Q: What surface does this minibinder cover on its target, a NIPSNAP domain-containing protein from Actinomycetes?

The target is: MILEIRTYRLKPGTTDDFVRVMREEAVPMLEKAGIRVVDCGSSLVAEEGHEEAYLIRAFASLDEHREQEEAFYASDTWRRGPREGVVSRIESYHSIVIETPEEAAAILRRD

The 82-residue starting binder is: EEFEEEELTLEELEELAESVEDGDEAIRVRIRDRKTGKSAAFTFPNGEDFKRFLSVLISKAKRNGFDSVRVSLPKKWKKKAQ

A: It covers a largely hydrophobic patch formed by target strands and a C-terminal helix, plus the flanking loops, mainly using its own third strand and second helix. All structures and outcomes here are computed, not measured, and real binding may differ.

Q: With the starting binder as the running best, does changing its Asp33 to Pro and Arg52 to Asn improve binding?

A: No, predicted binding is on a par. In the second helix, Arg52 hydrogen-bonds to target Thr7 and rests against His94 and Ile96, which the shorter Asn only grazes. Pro33, in the second strand, gains contact with target Ile107. Neither substitution is kept.

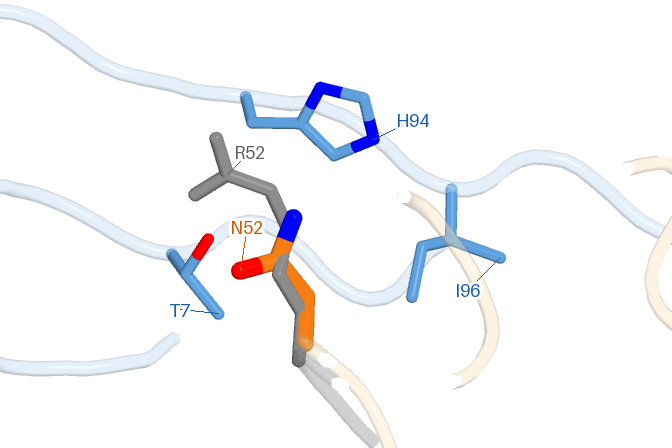
Arg52 to Asn, with the old side chain gray, the new one orange, and target Thr7, His94 and Ile96 blue. The close-ups each come from a single predicted structure, whose polar contacts are dashed; the text goes by what most predictions agree on, which may be fewer bonds.

Q: Any binding benefit from Asp49 to Ala with Lys62 to Tyr?

A: None, the pair is a predicted liability. Within the second helix, Ala49 still touches target Ile96 but loses the hydrogen bond to His94, while Tyr62 keeps Lys's contact with target Leu44. Position 49 seems the likelier cause.

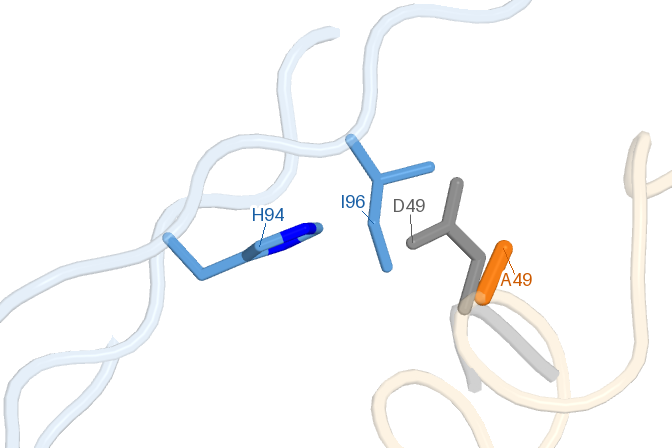
Asp49 to Ala beside target His94 and Ile96.

Q: Do Val20 to Ile and Ala81 to Leu undermine the running best?

A: No, the design keeps pace in the predictions. These positions, in a loop and the third helix, make no lasting target contact before or after.

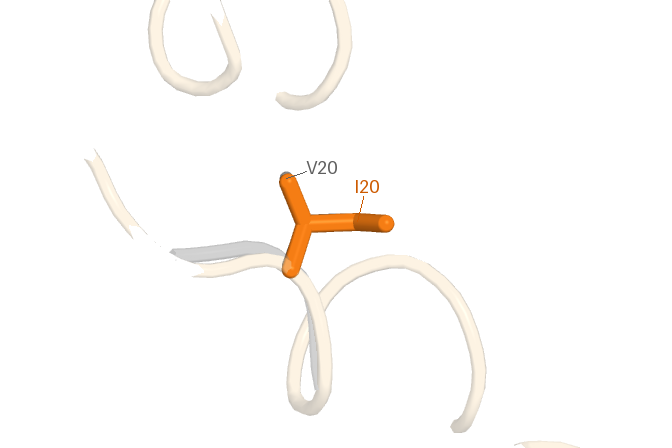
Val20 to Ile, with no target residue nearby.

Q: Good or bad for binding: Lys38 to Leu with Phe44 to Leu?

A: Neither, as modelled. Both lie in the third strand, where position 38 stays marginal. Leu44 only brushes target Ile96 and Ile98, which Phe covers, but binder Pro45 settles against Ile98 and may compensate.

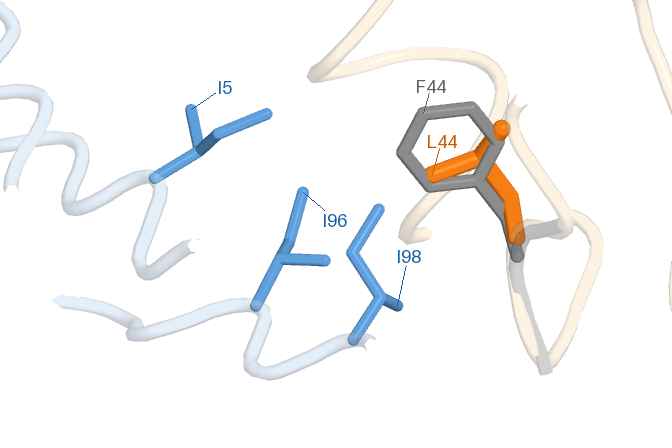
Phe44 to Leu near target Ile5, Ile96 and Ile98.

Q: If the running best acquires Asp49 to Tyr and Arg52 to Lys, which way does binding move?

A: Sharply downward, the predictions say. Tyr49 reaches target Ile98 but gives up the hydrogen bond to His94. Lys52 keeps the bond to target Thr7 yet also leaves His94. Binder Glu48 bonds to that histidine instead, apparently without making up the loss.

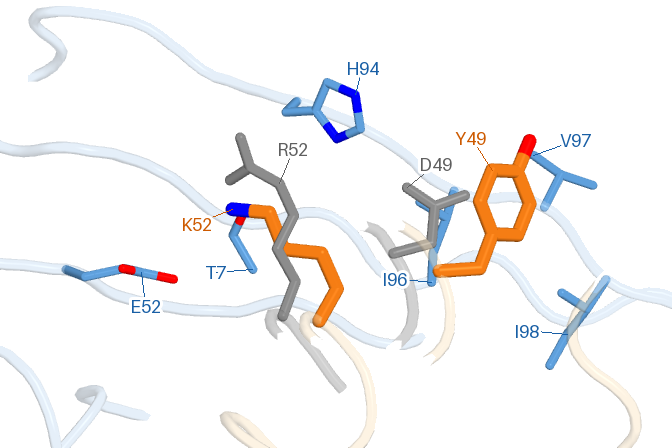
Arg52 to Lys and Asp49 to Tyr near target Thr7, His94, Ile96 and Ile98.

Q: Is Ala17 to Arg with Ser59 to Thr affinity-enhancing, affinity-reducing or affinity-neutral?

A: Affinity-enhancing, by prediction, so this becomes the running best. Arg17 reaches from the first helix to target Val45, where Ala has no stable contact. In the second helix, Thr59 keeps Ser's hydrogen bonds to target Ser43 and the Leu44 backbone while adding a methyl group. Binder Arg63 also escapes the like charge of target Arg23. Either substitution could be responsible.

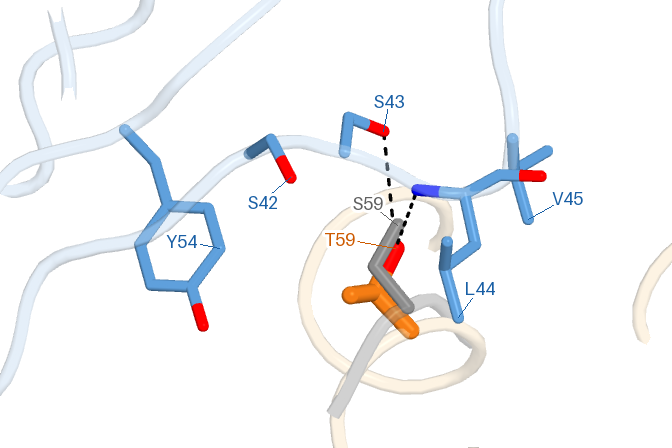
Ser59 to Thr beside target Ser43, Leu44 and Val45.

Q: Do Lys38 to Glu and Thr59 to Glu improve on this running best?

A: No, predicted binding declines steeply. Position 38 remains peripheral, but Glu59 loses both of Thr's hydrogen bonds, and binder Arg17 and Lys62 lose their hold on target Val45 and Leu44. A long, charged side chain probably fits this loop poorly.

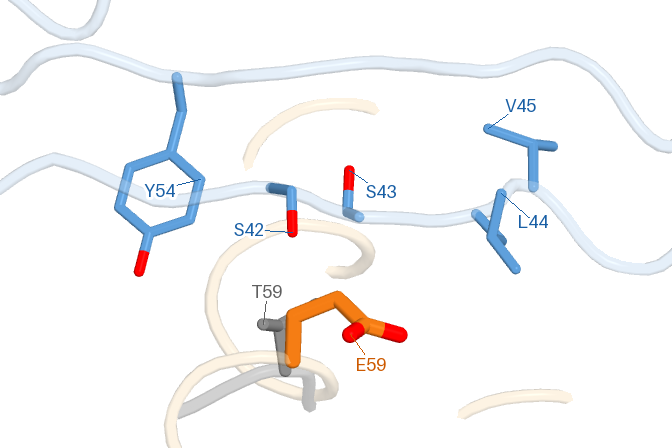
Thr59 to Glu beside target Ser42, Ser43 and Leu44.

Q: Any benefit from Ala40 to Leu with Asn64 to Thr?

A: None, they are a large predicted liability. In the third strand, Leu40 trades target Ala104 for Ile107, and binder Phe42 loses target Leu3 and Leu108, suggesting that the bulk pries the surfaces apart. Thr64, in the second helix, also drops Asn's hydrogen bond to target Asp111, so the blame may be shared.

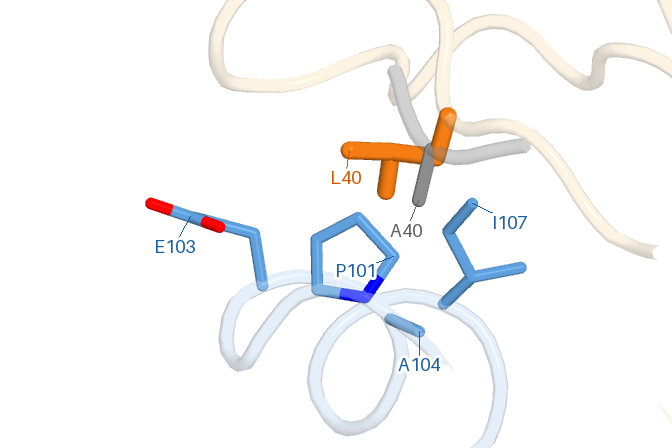
Ala40 to Leu near target Glu103, Ala104 and Ile107.

Q: Do Pro45 to Val and Asn64 to Lys undermine what the running best does well?

A: No, computed binding keeps pace. Val45 gives up a faint loop contact with target Ile98, and Lys64 touches target Asp111 without Asn's hydrogen bond, so that bond looks dispensable.

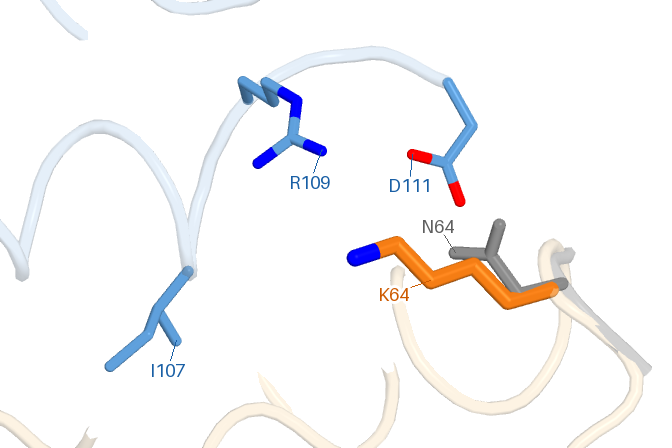
Asn64 to Lys near target Ile107, Arg109 and Asp111.

Q: Good or bad: Lys35 to Arg with Lys62 to Met?

A: Neither, for predicted binding. Loop residue Arg35 preserves the salt bridge to target Asp111, though it nears the positive Arg109. Met62 leans on target Leu44 as Lys does. Binder Thr59 loses its bond to target Ser43 without evident cost.

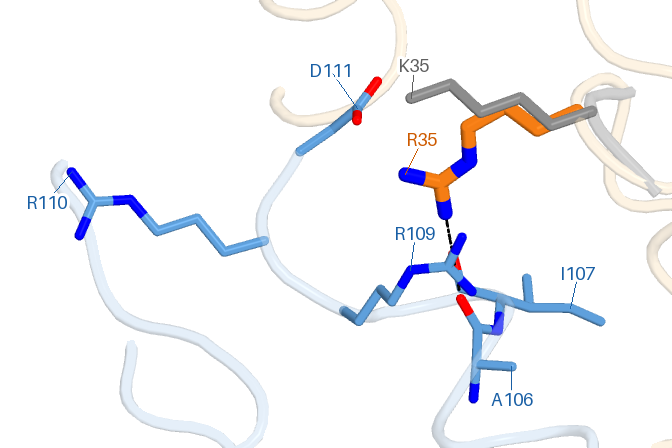
Lys35 to Arg near target Arg109 and Asp111.

Q: Suppose the running best takes Lys35 to Glu and Val56 to Ile. Where does binding go?

A: Probably nowhere; the prediction stays flat. Glu35 forfeits the salt bridge to target Asp111, while Ile56, in the second helix, maintains Val's contact with target Tyr54.

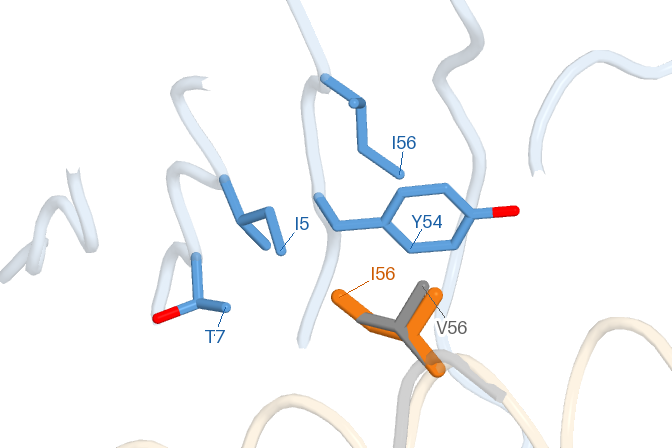
Binder Val56 to Ile near target Ile5, Tyr54 and Ile56.

Q: How would you categorise Phe3 to Ser with Asn64 to Arg: enhancing, reducing or neutral?

A: Affinity-enhancing, as computed, and both join the running best. Where Asn hydrogen-bonds to target Asp111, Arg64 forms a salt bridge and also bonds to the backbone of target Ile107 and Arg109, despite the latter's like charge. Its long reach and multiple hydrogen-bond donors plausibly explain the gain. Loop position 3 makes no lasting contact either way, though an indirect contribution remains possible.

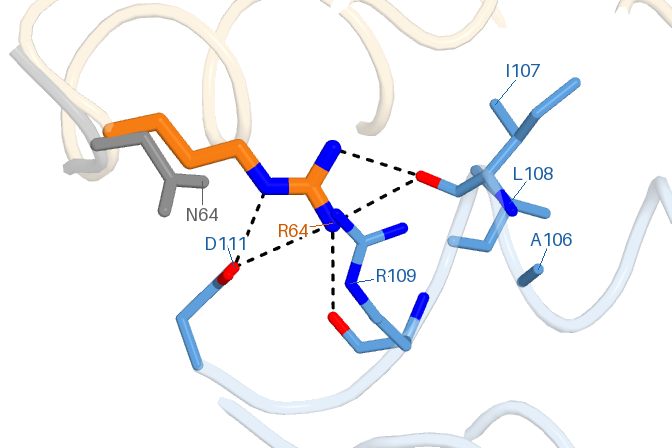
Asn64 to Arg beside target Ile107, Arg109 and Asp111.

Q: Compared with that design, do Val56 to Tyr and Arg64 to Trp improve binding?

A: No, expected binding falls greatly. Tyr56 adds contacts, including hydrogen bonds to target Asp39 and the Leu108 backbone, but Trp64 exchanges Arg's whole polar network for contact with target Arg110. That loss likely dominates, although Tyr's bulk may also hurt.

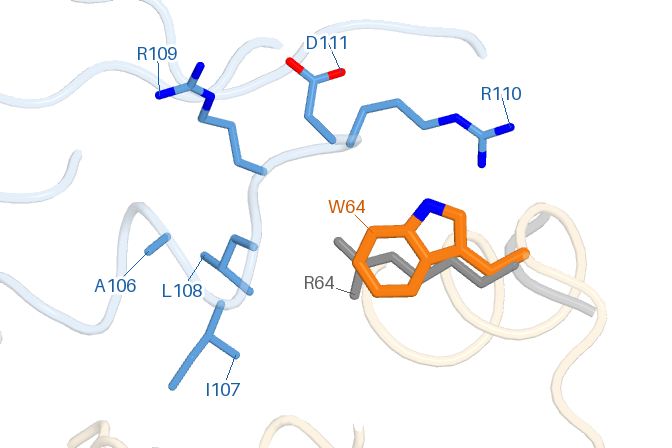
Arg64 to Trp near target Arg109, Arg110 and Asp111.

Q: Any binding benefit from Asp33 to Leu with Ala41 to Leu?

A: None, they are modelled as a liability. In the running best, Asp33 forms a salt bridge with target Arg109. Leu swaps it for contact with target Ile107, whose backbone bond to binder Arg64 disappears. Third-strand position 41 hardly meets the target, so the lost polar contacts are the likelier cause.

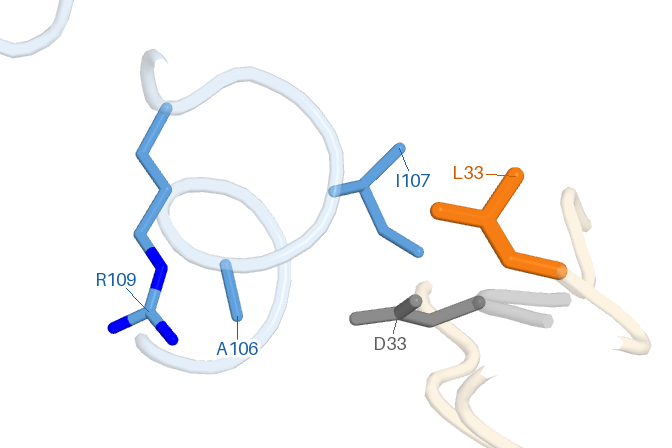
Asp33 to Leu near target Ala106, Ile107 and Arg109.

Q: Do Ala26 to Pro and Lys62 to Met undermine the running best?

A: No, predicted binding holds level. Loop position 26 stays off the interface, and Met62 retains the contact with target Leu44, which apparently needs no charge.

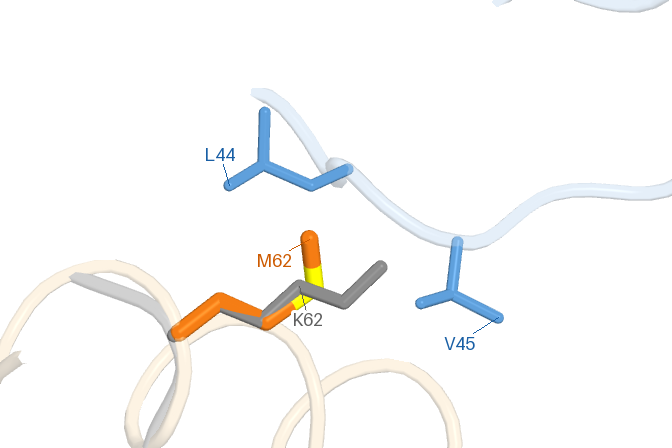
Lys62 to Met beside target Leu44 and Val45.

Q: Good or bad for binding: Phe42 to His with Asp49 to Ser?

A: Very bad, by prediction. Phe42 nestles among target Leu3, Ile98, Ala104, Ile107 and Leu108, whereas the more polar His keeps only Ile98. Ser49 retains the hydrogen bond to target His94 but leaves Ile96. Lost hydrophobic packing probably explains the drop, and both substitutions may contribute.

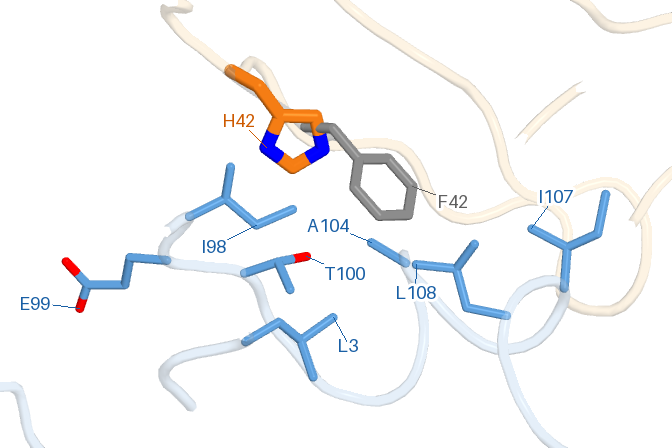
Phe42 to His among target Leu3, Ile98, Ala104, Ile107 and Leu108.

Q: Which design is best overall?

A: The one carrying Phe3 to Ser, Ala17 to Arg, Ser59 to Thr and Asn64 to Arg. It is predicted to bind better than the start, with a confidently modelled interface.

Its sequence is: EESEEEELTLEELEELRESVEDGDEAIRVRIRDRKTGKSAAFTFPNGEDFKRFLSVLITKAKRRGFDSVRVSLPKKWKKKAQ

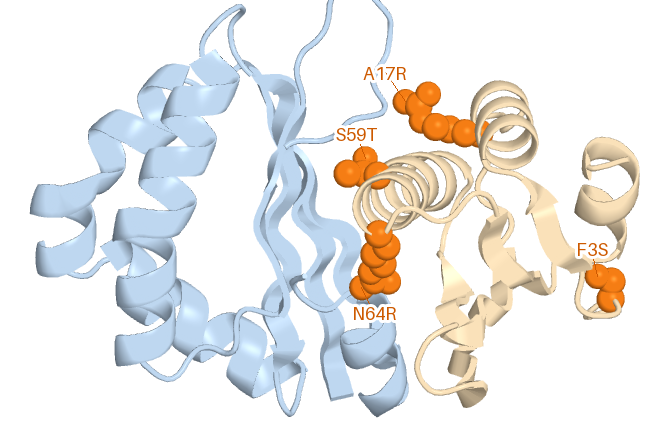
The final complex, with the target pale blue, the binder pale orange and the substituted side chains as orange spheres.

Q: What does this target want from a binder?

A: The predictions favor a hydrophobic center built on binder Phe42, with a small Ala40 against the target helix. Around it they favor Thr59 and Arg17 at the target loop bearing Leu44 and Val45, Asp49 facing target His94, and Arg64 and Asp33 pairing with the target's charged tail. Binder positions 35, 38 and 44 look more tolerant, and 62 accepts Met.

They disfavor designs with a polar residue at binder position 42, bulk at 40, Glu at 59, Trp at 64, Leu at 33 or a replacement for Asp49. Because the substitutions come in pairs, each single-position preference remains an inference.